# Recognizing an acidic surface on a scavenger receptor cysteine-rich domain

A surface made largely of loops and crowded with carboxylates poses a problem of solvation: its charged side chains and exposed backbone are already well served by water, and a partner must compensate for the water it displaces. The site studied here, on a scavenger receptor cysteine-rich domain-containing group B protein-like sequence from Eumetazoa, was of this kind. All structures and binding outcomes described here were predicted, with no affinity measurements behind them.

Target sequence: MLWSMQLFLLLGSITVTRGIRLINGDSCSGRVEVLYNGIWGTVCDDGWDLTDAAVVCREIGCGNVIEAKSEAYFGQGSGQIWMDDINCAGTESSLMNCRTPGWGTHNCGHHEDAGVICNCESKQS

Starting minibinder, 92 residues: PPSPAEQQAAELRRQRFDKLLDKFLPIRQELRENAGQLSAEDRAFLQRFQRNLARNIQQVIAKMSAAELAKVVRESPQLRLFAEYMREHPHQ

In silico complex, binder last:
């Protein structure tokens, strides 16, 4: 159980479980990608809503959500689609903590990659 | 006749519609048949996901041409079940 974590700690910092990024937008907008098992992958837009997008905006420090974008608004990603059917309560500290069927479980294509637009000017205190 | 690009776009819209409807209907059935066996928290999650999927389906339908929609109505009898849901939730 602890052997794989000990190996990772000896080789450096583990960032795979804390990684989220926005692509093809600006610092507070873009296609949502998550780092899982050392591989960046996308999030499918099935059921993607403002509640889910708000978790992303808060996690990356970009204030309030403005829009939850669908159908690859910020362009199609490639490779893995890590999350689908995300159903956040809105209180999670990370998108990766939201309810989902499981990593890599999806029936999507990259024409359905989820994105966000956040309002950096509405910073939370 | 539609261009190849228009045909591909319509095909992708149809695939998205079919996928969303296939996700929506089991959740509707679960909420109708098993709500009393679900925790309040689980029921709230499923209700919100059902609403989100319904919104996704409406958005896909809104992008369809009249001919495209007529084909979907003819070929997807389960669309009636979605229409019933929408009648039950008129303010969604």
């Amino acid at each position: 159980m602890l052997w794989s974590m000990q190996l990772f700690l000896l080789l450096g910092s583990i960032t795979v479980t804390r990684g989220i990024r926005l692509i093809n937008g600006d610092s507070c907008s873009g296609r949502v990608e998550v780092l899982y098992n050392g591989i960046w992958g996308t999030v499918c837009d099935d059921g993607w809503d403002l509640t889910d997008a708000a978790v992303v905006c808060r996690e990356i420090g970009c204030g309030n959500v403005i829009e939850a974008k669908s159908e690859a608004y910020f362009g199609q990603g490639s490779g893995q689609i890590w999350m689908d059917d995300i159903n956040c309560a809105g209180t999670e500290s990370s998108l990766m903590n939201c309810r989902t069927p499981g990593w890599g479980t999806h029936n999507c294509g990259h024409h359905e990659d989820a994105g966000v637009i956040c309002n950096c000017e509405s910073k939370q205190s | 006749p539609p261009s190849p690009a228009e045909q591909q776009a319509a095909e992708l819209r149809r695939q998205r519609f079919d996928k969303l409807l296939d996700k929506f209907l089991p959740i509707r059935q679960e909420l109708r048949e098993n709500a009393g066996q679900l925790s309040a928290e689980d029921r709230a999650f499923l209700q919100r996901f059902q609403r989100n999927l319904a919104r996704n389906i409406q958005q896909v339908i809104a992008k369809m041409s009249a001919a495209e929609l007529a084909k979907v109505v003819r070929e997807s009898p389960q669309l009636r079940l979605f229409a019933e849901y929408m009648r039950e939730h008129p303010h969604q």

The binder faced the site with its first two helices. Each trial made one or more replacements in the incumbent, the best design up to that point, and was judged against it.

Trial 1. Leu53→Lys, in the binder's second helix, made the modelled interaction much weaker. The leucine had only grazed target Gly47, and the lysine variant could not be placed reliably on the target. So marginal a contact did not explain the loss, although the new charge may have disturbed the binder's own packing.

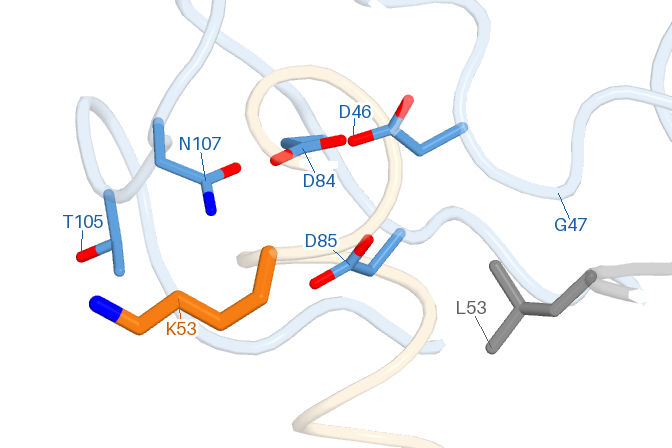
Leu53→Lys overlaid on the earlier design's pose, with the old side chain gray, the new one orange, and target residues including Asp46, Gly47 and Asp85 blue. Only one of the repeated predictions is pictured each time, with dashes for its possible hydrogen bonds; the text follows the consensus of the predictions, so the two can differ.

Trial 2. With Asn52→Gln, also in the second helix, the modelled interaction became weaker. Asparagine had rested against target Gly47 and Asp49, hydrogen-bonding to the glycine backbone and to the aspartate. Glutamine gave no dependable bound arrangement. Since it carries the same amide one methylene farther out, reach probably mattered here.

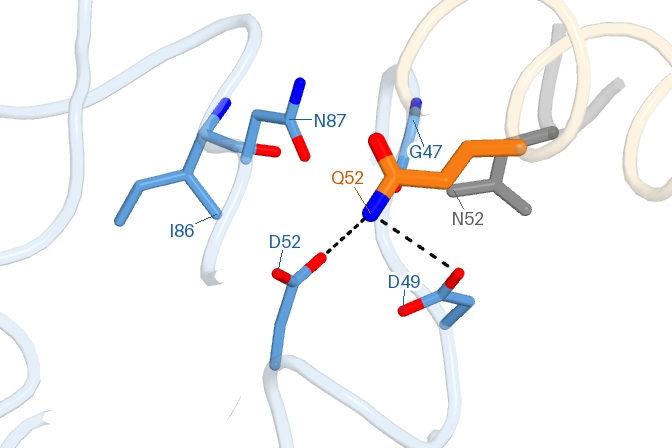
Asn52→Gln beside target Gly47, Asp49 and Asn87.

Trial 3. Lys23→His in the first helix and Asn56→Arg in the second together weakened the modelled interaction greatly. The lysine had formed salt bridges with target Asp46, Asp84 and Asp85 and a hydrogen bond to Asn107, while the binder's asparagine had bonded to the backbone of target Gly47. The variant's position was uncertain. A short, mostly neutral histidine would plausibly serve an aspartate cluster poorly, but neither replacement was tested alone.

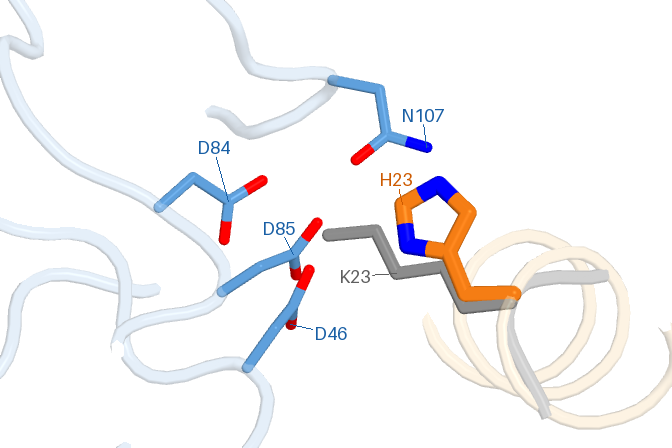
Lys23→His overlaid on the earlier design's pose, with target Asp46, Asp84, Asp85 and Asn107.

Trial 4. Asn56→Gln strengthened the modelled interaction and was carried forward. Glutamine kept the hydrogen bond to the backbone of target Gly47, added one to the backbone of Asp45, and lay against Asp46. Elsewhere, binder Phe49 gained contact with target Asn87, and binder Arg55 bonded to the backbone of target Trp48. The extra methylene apparently let this amide reach more of the loop.

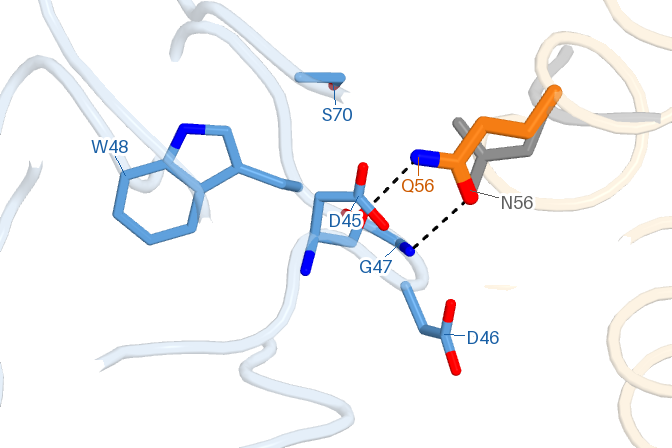
Asn56→Gln with target Asp45, Asp46, Gly47 and Trp48.

Trial 5. A weaker modelled interaction followed Phe49→Tyr in the second helix. Phenylalanine had covered target Gly47, Asp85 and Asn87. Tyrosine gained a hydrogen bond to Asp85 but gave up the Asn87 contact, and the bond from binder Arg55 to target Trp48 also disappeared. Accommodating the hydroxyl may have cost more than its hydrogen bond returned.

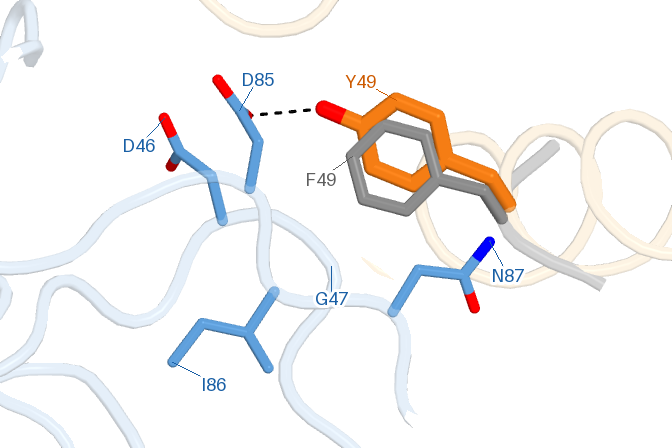
Phe49→Tyr near target Gly47, Asp85 and Asn87.

Trial 6. Lys19→Ala, in the first helix, left the modelled interaction far weaker. The lysine had lain along target Asp46 and Asn107 and paired its charge with Asp46 and Glu112. A methyl group could supply neither the reach nor the charge, which probably explained why no credible complex emerged.

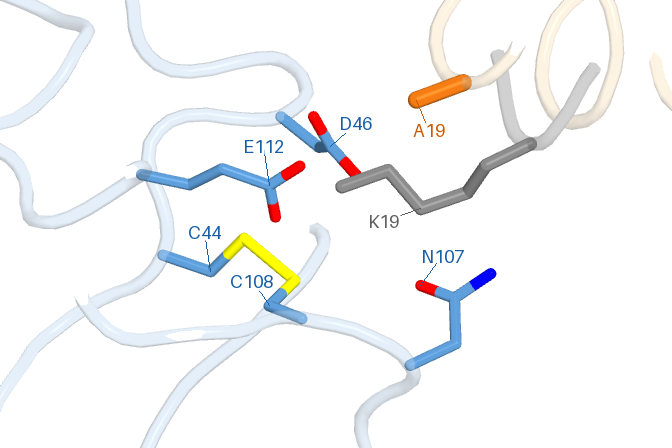
Lys19→Ala with target Asp46, Asn107 and Glu112.

Trial 7. After Phe45→Tyr in the second helix, the modelled interaction was about the same, and the incumbent stood. Both rings met target Asn87 and Arg99, and the hydrogen bond from the binder's backbone to Asn87 persisted, though contact with target Ala89 lapsed. The hydroxyl found no partner on the target and seemed merely tolerated.

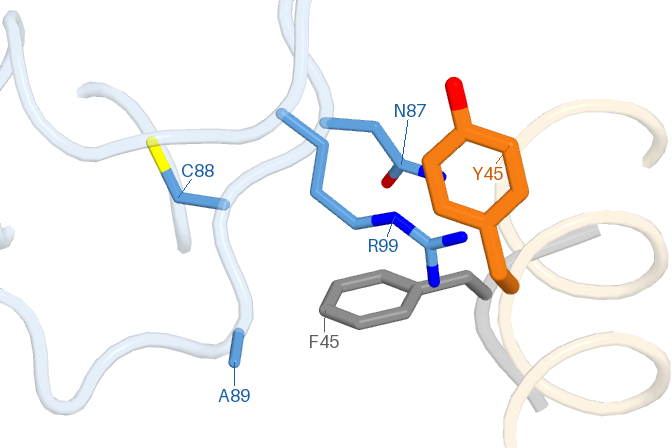
Phe45→Tyr beside target Asn87, Cys88, Ala89 and Arg99.

Trial 8. The first-helix replacement Arg16→Tyr sharply weakened the modelled interaction. Arginine had made salt bridges to target Asp45, Glu71 and Glu112, whereas the tyrosine variant had no well-defined placement. A guanidinium group can share its charge and hydrogen bonds among neighboring carboxylates, a role that a neutral phenol presumably could not fill.

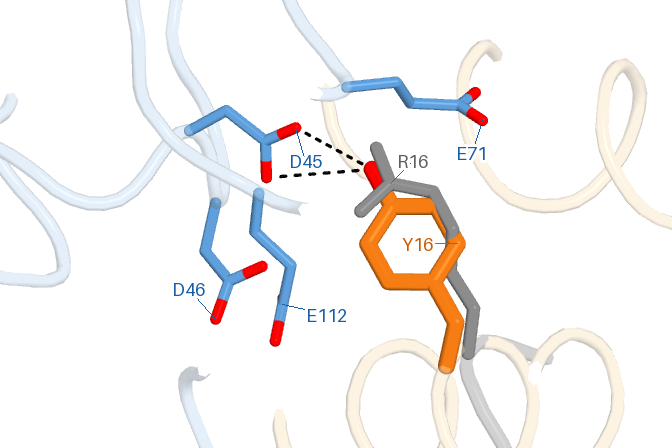
Arg16→Tyr among target Asp45, Asp46, Glu71 and Glu112.

Trial 9. Reversing a charge in the second helix with Arg55→Glu made the modelled interaction weaker. Arginine's hydrogen bond to the backbone of target Trp48 was lost, glutamate made no lasting contact, and binder Gln56 no longer rested on target Asp46. A carboxylate cannot donate a hydrogen bond, and the acidic surface may also have repelled it.

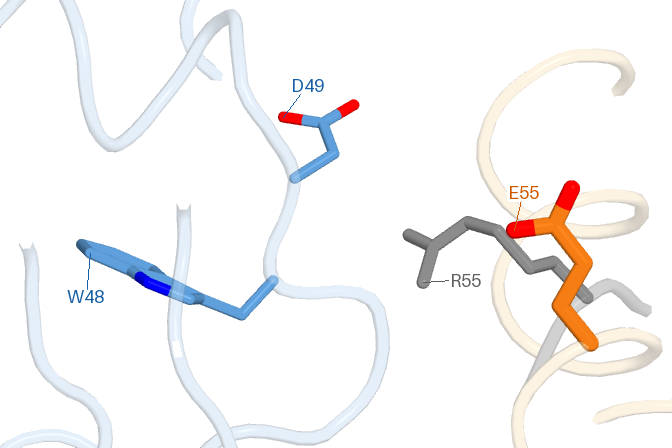
Arg55→Glu near target Trp48 and Asp49.

Trial 10. With Arg48→Leu, in the second helix, the modelled interaction grew much weaker. Arginine had paired with target Asp49, leaned on Thr51, and hydrogen-bonded to Asn87 and the backbone of Cys88. The leucine variant could not be positioned with confidence, suggesting that hydrocarbon bulk was no substitute for this polar network.

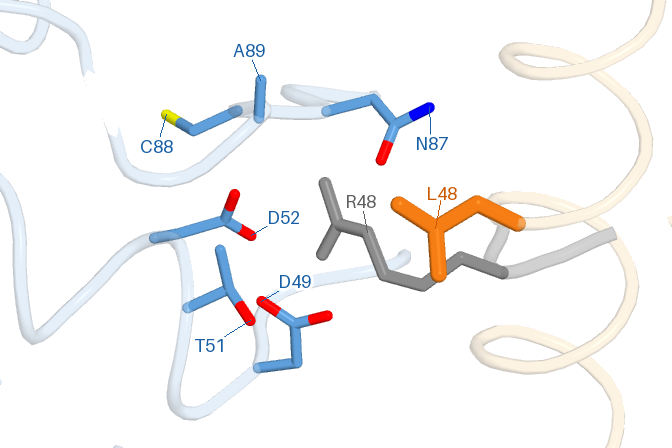
Arg48→Leu with target Asp49, Thr51, Asn87 and Cys88.

Trial 11. Arg48→Glu also weakened the modelled interaction severely. No trustworthy complex was obtained, but the replacement put a negative charge where a cation had paired with target Asp49. Together with the leucine result, this pointed to a need for positive charge.

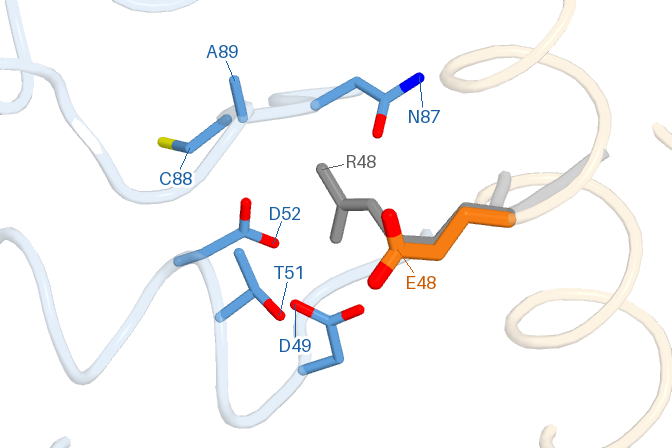
Arg48→Glu overlaid on the earlier design's pose, with target Asp49, Thr51, Asp52 and Asn87.

Trial 12. Lys19→Asn gave a far weaker modelled interaction, and the binding geometry was unresolved. Asparagine can form hydrogen bonds, but it is short and uncharged and could not reproduce the salt bridges to target Asp46 and Glu112. Polarity alone appeared no more adequate than alanine had been.

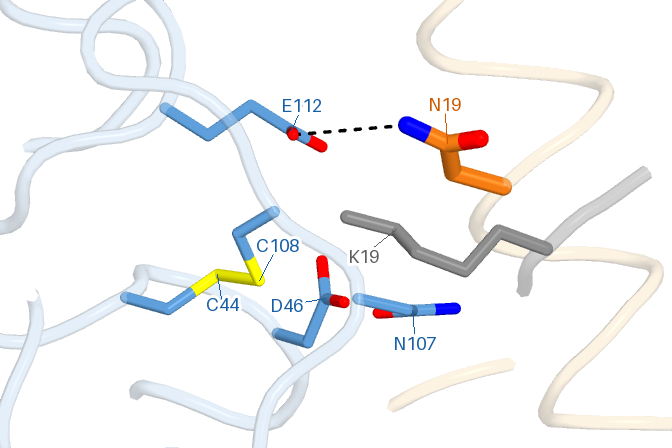
Lys19→Asn beside target Asp46, Asn107 and Glu112.

Trial 13. Asp42→Asn, in the second helix, left the modelled interaction essentially unchanged and was not kept. A salt bridge to target Arg99 became a hydrogen bond to the same residue. The formal charge of this aspartate therefore seemed to contribute little.

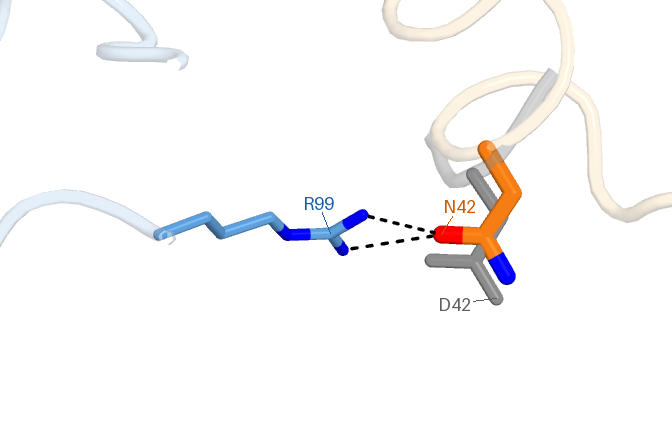
Asp42→Asn with target Arg99.

Trial 14. Under Phe49→Gln the modelled interaction held roughly steady, so phenylalanine stayed. The ring's contacts with target Gly47, Asp85 and Asn87 gave way to glancing approaches to those residues and Ile86. The contacts did not explain why this cost so little, but an aromatic ring was apparently not essential.

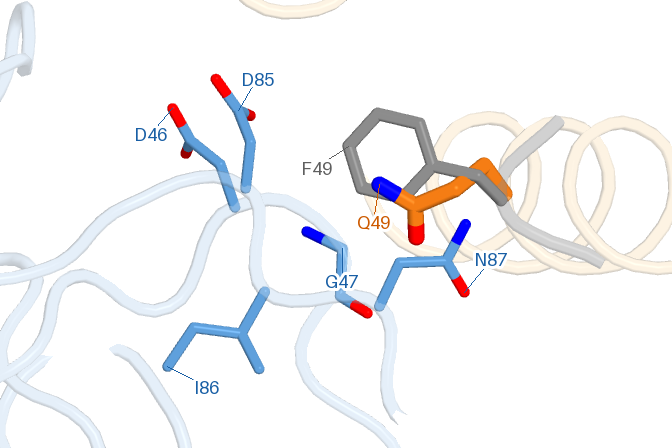
Phe49→Gln near target Gly47, Asp85, Ile86 and Asn87.

Trial 15. Arg48→Lys made the modelled interaction much stronger, and the variant became the incumbent. Lysine retained the contacts with target Asp49, Thr51 and Asn87, gave up the bond to the Cys88 backbone, and added a salt bridge to Asp52. Binder Glu41 also paired with target Arg99, and binder Phe49 reached target Asp46. Unlike leucine and glutamate, lysine preserved the positive charge, and its compact ammonium group may have fitted between the aspartates better than a broad guanidinium.

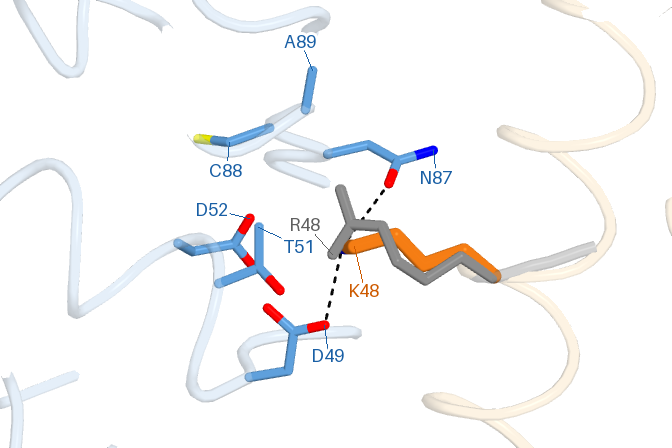
Arg48→Lys with target Asp49, Thr51, Asp52 and Asn87.

Trial 16. Ala44→Arg and Val60→Thr, both in the second helix, together gave a stronger modelled interaction and were retained. Neither position held a steady contact with the target before or after, and binder Lys23 lost its close packing against target Asp46 while keeping the salt bridge. The contacts left the gain unexplained. Longer-range attraction or an adjustment within the binder was possible, and neither replacement could be credited separately.

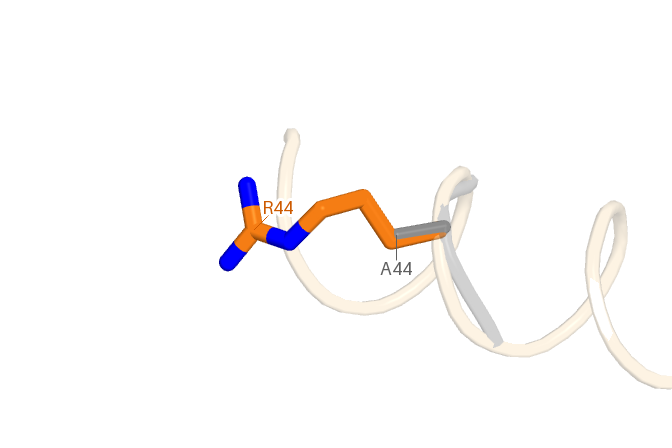
Ala44→Arg, with no target residue near enough to be drawn.

Trial 17. Phe49→Tyr, repeated in the new incumbent, made the modelled interaction far weaker. Tyrosine again touched target Gly47 and Asp85 and hydrogen-bonded to the latter, but it now forfeited contact with Asp46 as well as Asn87. Because glutamine had earlier been tolerated with little contact, the likelier difficulty was fitting a hydroxyl on the end of a rigid ring, rather than lost packing alone.

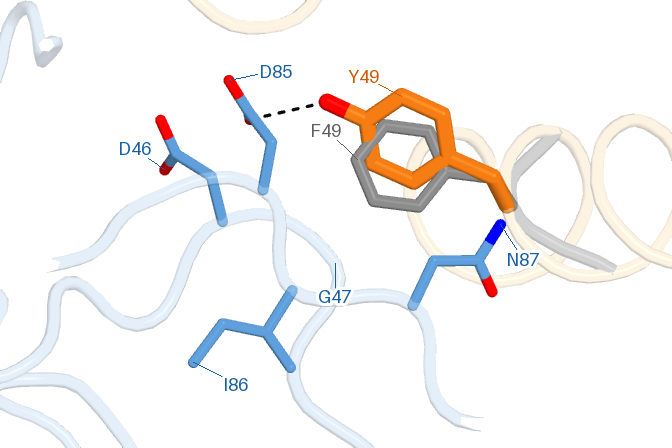
Phe49→Tyr with target Asp46, Gly47, Asp85 and Asn87.

The best design overall was that of trial 16, which carried Ala44→Arg, Arg48→Lys, Asn56→Gln and Val60→Thr. Its modelled interaction was much stronger than that of the starting binder, and its interface was predicted with confidence.

Final sequence: PPSPAEQQAAELRRQRFDKLLDKFLPIRQELRENAGQLSAEDRRFLQKFQRNLARQIQQTIAKMSAAELAKVVRESPQLRLFAEYMREHPHQ

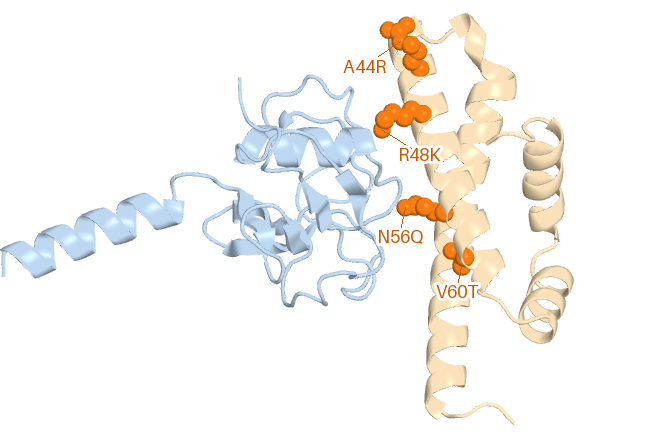
The final complex, with the target pale blue, the binder pale orange, and side chains that differ from the start as orange spheres.

The predictions favored a binder that met the target's carboxylates with long cationic side chains: Arg16 and Lys19 on the first helix, probably Lys23 beside them, and lysine in preference to arginine at position 48. Along the target backbone from Asp45 to Trp48, they favored hydrogen-bond donors of suitable length, namely binder Asn52, Arg55 and Gln56. Binder Arg44 and Thr60 were favored as a pair, for reasons unknown.

Other binder positions allowed more latitude, accepting aspartate or asparagine at 42, phenylalanine or tyrosine at 45, and phenylalanine or glutamine at 49. The changes to avoid, by these predictions, were removing the positive charge at 16, 19 or 48, introducing glutamate at 48 or 55, lengthening the amide at 52, and placing lysine at 53 or tyrosine at 49.